Side-chain chemistry of a minibinder for a Nitrosomonas protein

A site built from strands and a neighboring helix poses a mixed chemical problem. A binder has to cover nonpolar side chains while providing partners for the backbone groups and charged residues that it screens from water. Here the site belongs to a Nitrosomonas target known as "protein required for attachment to host cells", and the binder has 83 residues. All structures and binding outcomes below are computed, and none is measured.

The target sequence, which may be one domain of the protein, is: MTKIWVLTANSGNATLFTADSPTAALTELMNFDNPHARAKQMELSSDRAGRSFDSHGEGRHAMAVEVEPKEQEQIRFAKLIADRLEQGRVENAFERLVVVAAPAFLGLLRANFNTPLSSLLSLEIDKDYTALRPEELRTRLPERL

The starting binder is: MEELVEYARAFAFPKSIIDQVKAYQGIKRIARENPDFRKLQGVSVTLDTPGKKIFLRPIIEALKENGYDEEAEELSKVYEELQ

Predicted complex (target, then binder):
Amino acid sequence: MTKIWVLTANSGNATLFTADSPTAALTELMNFDNPHARAKQMELSSDRAGRSFDSHGEGRHAMAVEVEPKEQEQIRFAKLIADRLEQGRVENAFERLVVVAAPAFLGLLRANFNTPLSSLLSLEIDKDYTALRPEELRTRLPERL
Amino acid sequence: MEELVEYARAFAFPKSIIDQVKAYQGIKRIARENPDFRKLQGVSVTLDTPGKKIFLRPIIEALKENGYDEEAEELSKVYEELQ
Repeated sequence: MTKIWVLTANSGNATLFTADSPTAALTELMNFDNPHARAKQMELSSDRAGRSFDSHGEGRHAMAVEVEPKEQEQIRFAKLIADRLEQGRVENAFERLVVVAAPAFLGLLRANFNTPLSSLLSLEIDKDYTALRPEELRTRLPERL
Repeated sequence: MEELVEYARAFAFPKSIIDQVKAYQGIKRIARENPDFRKLQGVSVTLDTPGKKIFLRPIIEALKENGYDEEAEELSKVYEELQ
């Protein structure tokens, strides 16, 4: 059986699905958020986003809580996703990969794919379908994956 | 609720991505099937250490609120192991 993983993603959220055959329905494997929103909730007592030893009265002291620029957060999120997809490849969890992502985020994802992972990528769709239920998402994909 | 603690531990310290997926799905199944833990249905996950702590905290709280003190203590130890 050809096992297929389907990723839907934008810069803030991703859902990973599987299909057990090219014509099968999608089954959700995992939904996960960009950790920036999570880190904000956890880092209420932490002021260590910036320089570790430059706090001796420099202007950075007045800005001890540093928020990563939004673009860097998106790059970091794309790296986390790509790492998970590579882990799945190494574990032989899928033989084909379909990526559906908001246009700018799709580029960030692809920048983090190594050659073996890219070789399994059979379809890219530059749409943000992260809000679709699995059955609706399936209708937006080719009948045969 | 030992099953919930086992899934949460496996999610926090997975042996593989496949095992982490199974743990995630197990937690969502318990939340779907058990009214005491319904608030866990909407919990999102993240894949880094700060996000794992954010994910574990509401599970620990739900265990305490529903009288599963031994399970909550076990999962608190897992929470403390995350660095």

Each mutant is made from, and compared with, the best design so far, called the template.

The first mutation is Y24F, in binder helix 2. The tyrosine lies against target L29 and M30 and hydrogen bonds to E28 and the backbone of N31. The mutant is predicted to bind worse. It has no reliable modelled position, but the missing hydroxyl is a likely cause.

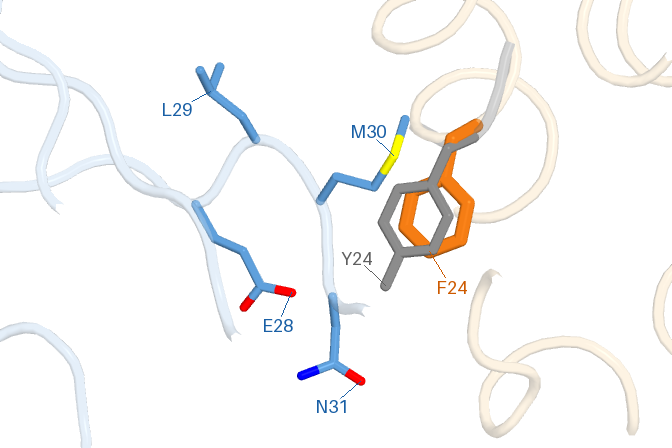
Y24F is shown with the old side chain in gray, the new one in orange, and target E28, L29, M30 and N31 in blue. Each close-up shows one of several predicted models, with close polar atoms joined by dashes; a bond that most other predictions lack is treated as absent in the text.

I17G removes a helix 2 side chain that rests on target W5, R84 and Q87, at a position whose backbone bonds to E91. The result is a predicted loss. The complex is uncertain, though glycine probably leaves that surface uncovered and makes the helix less stable.

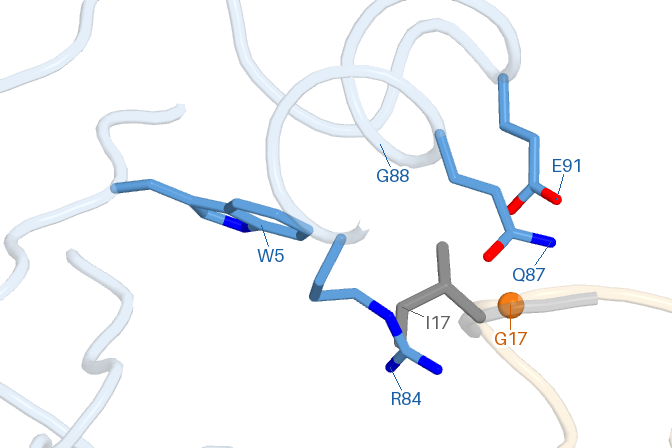
I17G is shown with target W5, R84, Q87 and E91.

V45Y and D48F place aromatic rings in a binder loop. V45 touches target M30 and F32 and pairs its backbone with that of D33, while D48 touches P35. Together they are predicted to be harmful. No dependable geometry emerges, and although crowding is plausible, neither mutation can be blamed separately.

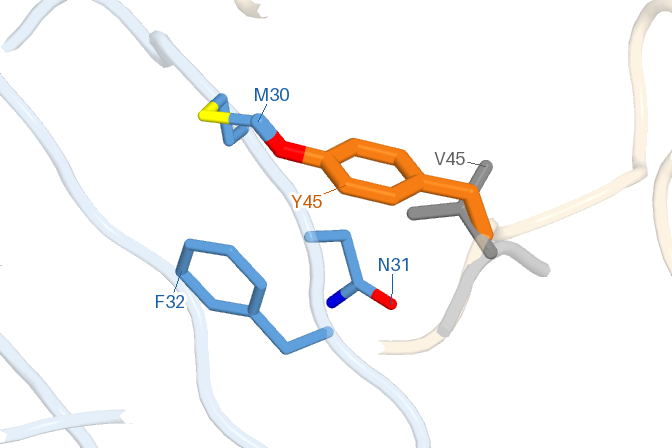
V45Y is shown beside target M30, N31 and F32.

F11V shrinks a helix 1 residue lying on target M30, and the accompanying Q20F replaces a helix 2 residue that only grazes M30 and R84. This mutant is predicted to bind worse. Its placement is unresolved, so the contacts offer no explanation.

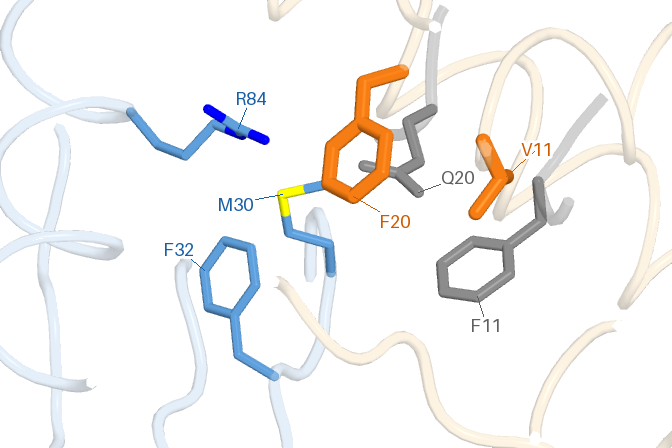
Q20F and F11V are shown near target M30, F32 and R84.

L47F enlarges a loop leucine that meets target F32 and R84 and bonds to R84 through its own backbone. The mutation is predicted to be damaging. The new contacts cannot be assigned, but a rigid ring may fit this space less well than a branched chain.

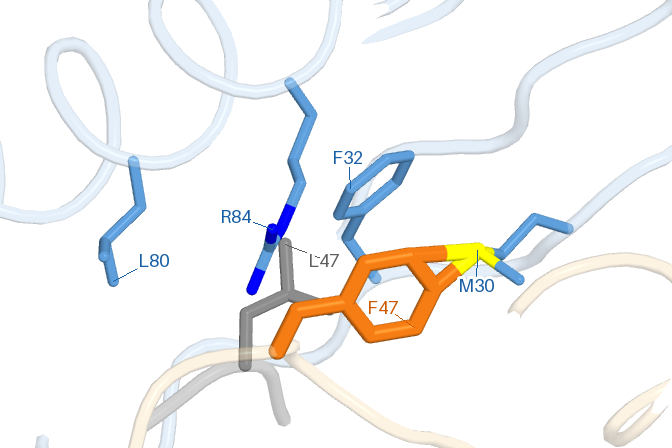
L47F is shown among target M30, F32, L80 and R84.

Q25V and T46R come as a pair. Binder Q25, in helix 2, bonds to the backbone of target E28, and the loop residue T46 lies against D33, P35 and R38. The outcome is a predicted loss. No clear arrangement is obtained, leaving valine's lack of a hydrogen-bonding group and arginine's bulk and charge as possible causes.

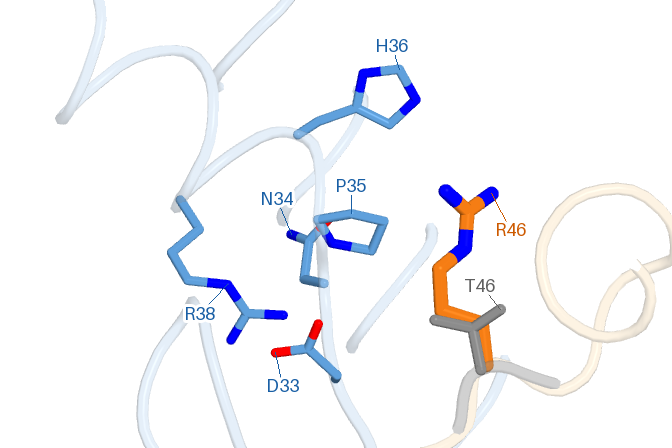
T46R is shown with target D33, P35, H36 and R38.

T46G removes the same threonine side chain from its place against target D33, P35 and R38. This mutant is predicted to bind far better and becomes the template. G46 only brushes F32 and D33, but binder P50 now reaches target P35. Glycine's small size and backbone freedom probably let the loop settle more closely, which suggests that a side chain can touch the target and still obstruct its neighbors.

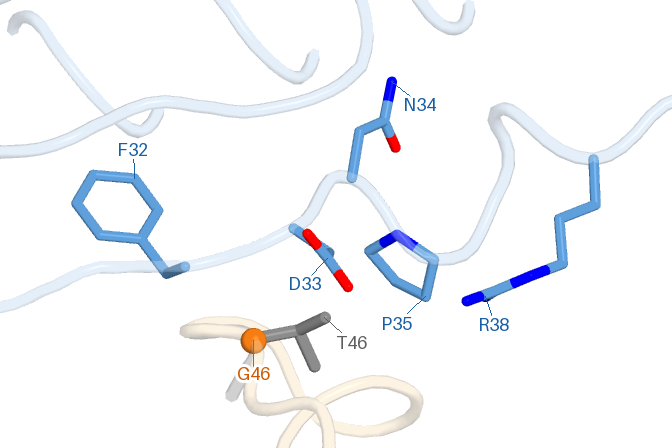
T46G is shown with target F32, D33, P35 and R38.

With G46 in place, V21Q puts an amide where a helix 2 valine contacts target L29. The result is a large predicted loss. The mutant cannot be placed with confidence, but a polar group here would probably give up water without finding a replacement partner.

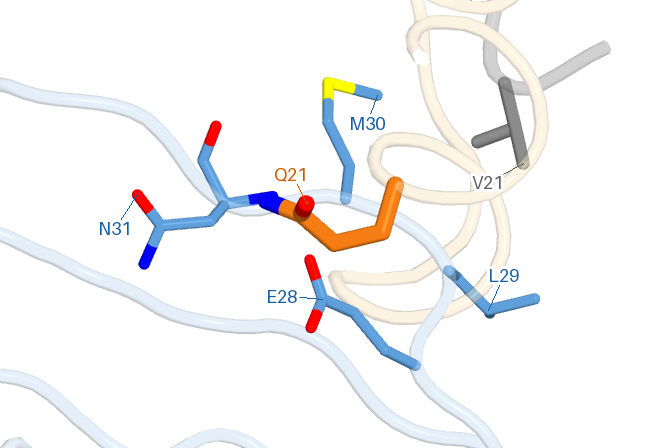
V21Q is laid onto the earlier design's pose, beside target E28, L29, M30 and N31.

Q25D and L47K each introduce a charge. In this template, Q25 bonds to the backbone of target E28 and L29, while L47 sits among M30, F32, L80 and R84. The pair is predicted to be very damaging, and its structure is uncertain. Either mutation could be responsible, since charged aspartate cannot donate a hydrogen bond and lysine is costly to bury among nonpolar groups.

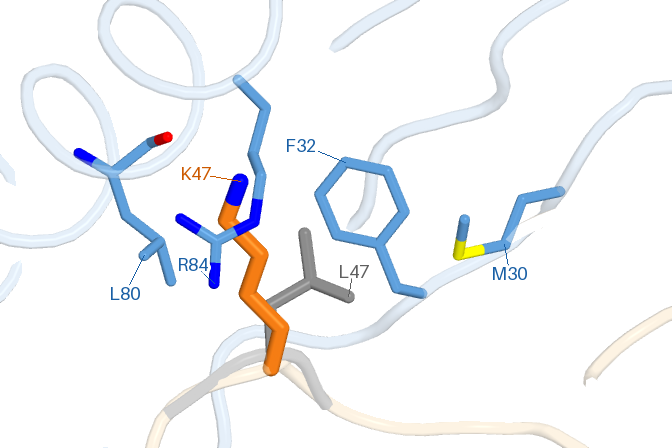
L47K is laid onto the earlier design's pose, among target M30, F32, L80 and R84.

Q25N keeps the amide that bonds to the backbone of target E28 and L29 but shortens its arm by one carbon. The mutant is predicted to bind far worse. N25 bonds to L29 but no longer to E28, and binder Y24 loses its contact with L29. Reach appears to matter here as well as the functional group.

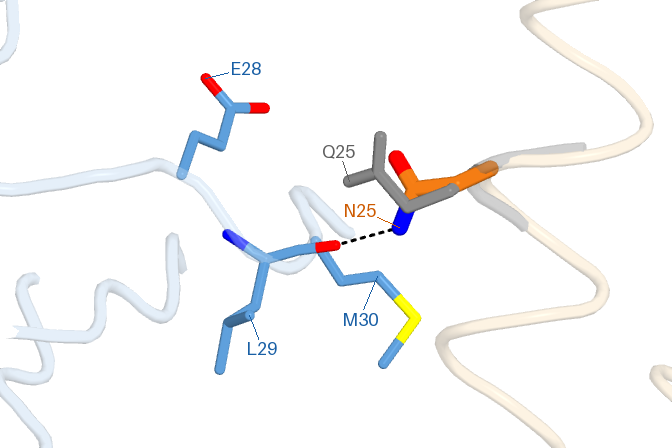
Q25N is shown alongside target E28, L29 and M30.

P50L replaces the helix 4 proline that rests on target P35. It is predicted to be advantageous and joins T46G in the template. L50 retains the P35 contact, and binder D48 gains a hydrogen bond to target H36. Releasing proline's backbone constraint may allow the adjoining loop to adjust toward the histidine.

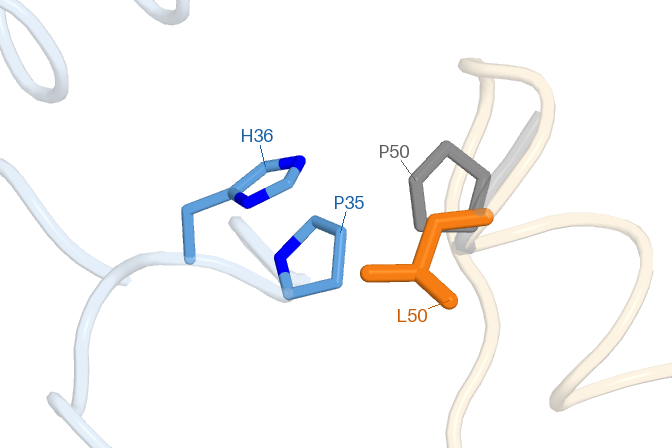
P50L is shown next to target P35 and H36.

D48I substitutes a nonpolar chain for the loop aspartate, which now touches target P35 and bonds to H36. The mutation is predicted to be very harmful. No trustworthy complex results, but isoleucine's side chain cannot make the bond to H36, and its branching may also strain the loop.

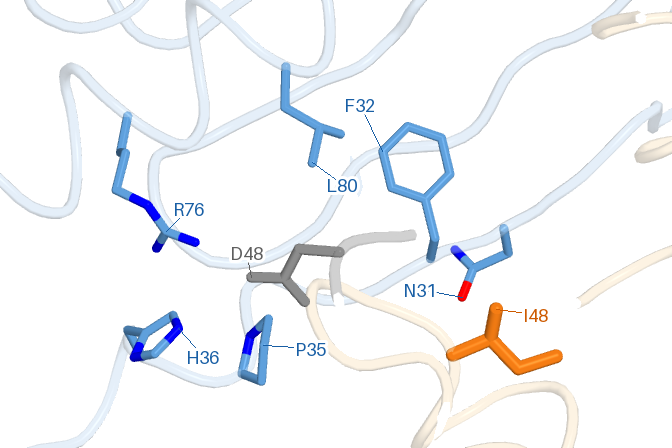
D48I is laid onto the earlier design's pose, near target F32, P35, H36 and R76.

S16R changes a loop serine at the fringe of target E91, while Q25W replaces the glutamine bonded to the E28 and L29 backbone. The mutant is predicted to bind worse. R16 remains peripheral, and W25 lies against E28, keeping only the L29 bond. Binder I17 gains contact with E91 and Q20 bonds to R84, but I18 loses its backbone bond to E91 and its contact with A93, and Y24 leaves L29. The rearrangement seems to cost more than it returns, though neither mutation is isolated.

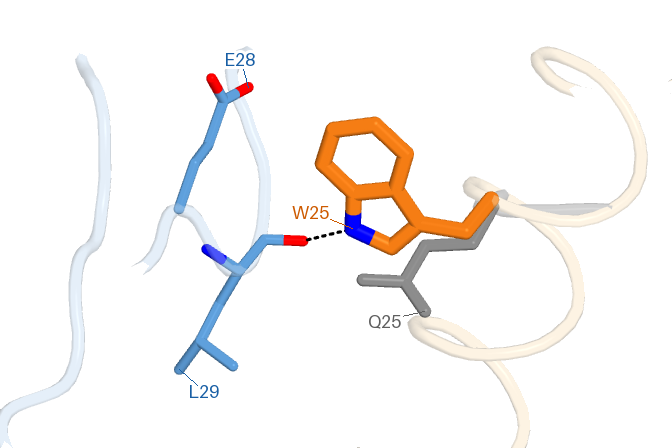
Q25W is shown with target E28 and L29, with the old binder laid onto the new pose.

Y24F is now made in the template carrying G46 and L50, where the tyrosine still touches target L29 and M30 and bonds to E28 and the N31 backbone. It gives a large predicted loss. F24 lies on L29, M30 and N31 without those hydrogen bonds. Binder L47 also loses M30, and binder K52 approaches the similarly charged target R84. The hydroxyl probably helps to hold the binder in register.

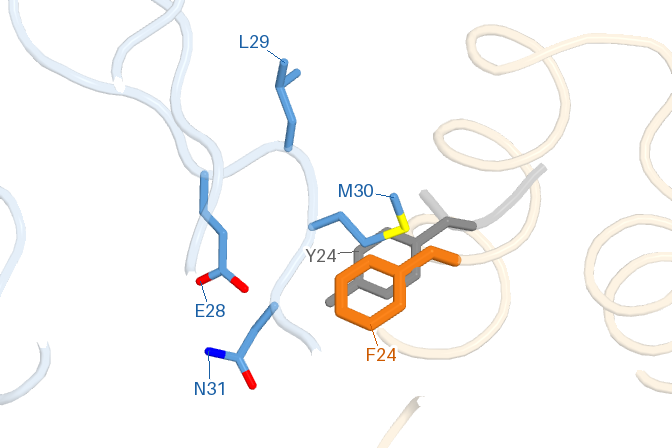
Y24F is shown against target E28, L29, M30 and N31.

I17H and L47Y put rings with polar groups at separate contact patches. I17 meets target W5, R84 and Q87, and L47 meets M30, F32, L80 and R84. This mutant is predicted to bind far worse, and its orientation is unclear. Burying either polar group could be costly, and tyrosine may share the shape problem suggested by L47F.

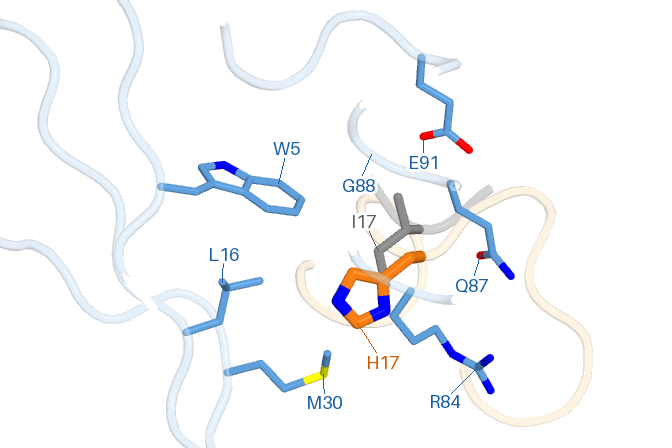
I17H is laid onto the earlier design's pose, near target W5, L16, M30, R84 and Q87.

S44M replaces a loop serine that hydrogen bonds to target D33. It is predicted to be strongly damaging. The new geometry is unknown, but methionine probably suits the carboxylate poorly because it adds bulk and has no hydroxyl to offer.

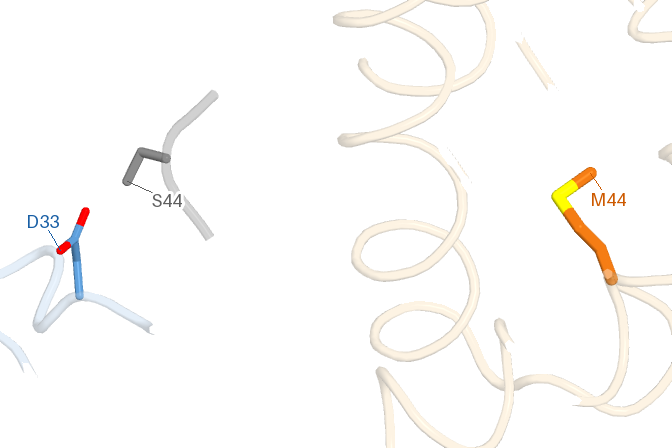
S44M is laid onto the earlier design's pose, beside target D33.

I17F and V21I enlarge nonpolar residues one turn apart in helix 2. I17 contacts target W5, R84 and Q87, and V21 contacts L29. The pair gives a predicted gain and is carried forward. F17 keeps the old contacts and the backbone bond to E91 while extending to L16 and M30, and both I21 and binder I18 now reach W5. Binder Y24 loses its bond to E28 and its contact with L29, and Q25 loses its bond to the E28 backbone. Fuller nonpolar packing probably outweighs these losses, although the credit cannot be divided between the mutations.

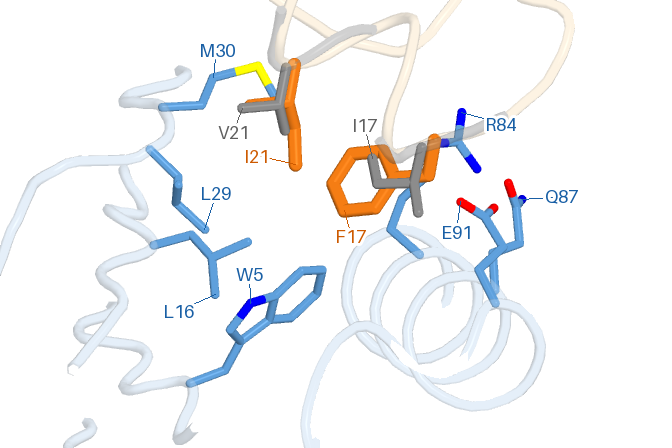
I17F and V21I are shown with target W5, L16, L29, M30 and R84.

The best design of the series carries I17F, V21I, T46G and P50L. It is predicted to bind far better than the starting binder, and its interface is modelled with confidence. Its sequence is: MEELVEYARAFAFPKSFIDQIKAYQGIKRIARENPDFRKLQGVSVGLDTLGKKIFLRPIIEALKENGYDEEAEELSKVYEELQ

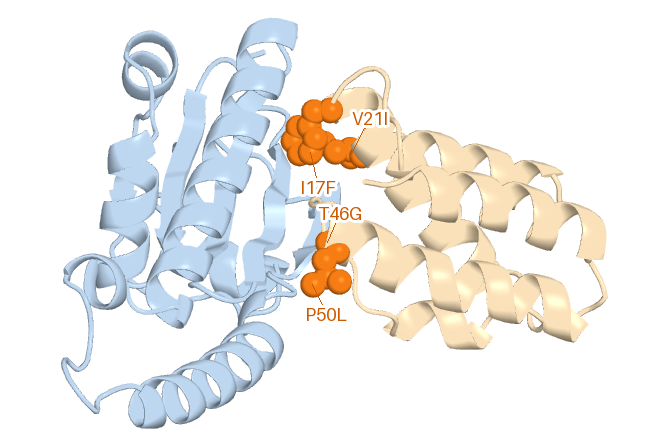
The whole final complex is shown with the target in pale blue, the binder in pale orange, and side chains that differ from the start as orange spheres.

For this target, the predictions favor nonpolar side chains of the appropriate shape over W5, L16, L29, M30, F32 and L80. Binder F17, I18 and I21 supply them from helix 2, and L47 supplies one from the loop, where leucine is preferred to phenylalanine. Glycine at 46 and leucine at 50 are favored beside target P35, probably because they let the loop fit more closely.

Around this packing, the predictions favor specific hydrogen-bonding groups: binder Y24 and Q25 for the backbone of target N31 and L29, S44 for D33, and D48 for H36. The binder's own backbone bonds to target D33, R84 and E91, while the bonds to E28 appear expendable when packing improves elsewhere. The predictions argue against removing the side chain at 17, making 21 polar, shortening 25, or stripping the polar group from 24, 44 or 48. Polar residues at 17 and 47 also look unfavorable, though that evidence comes only from paired mutations.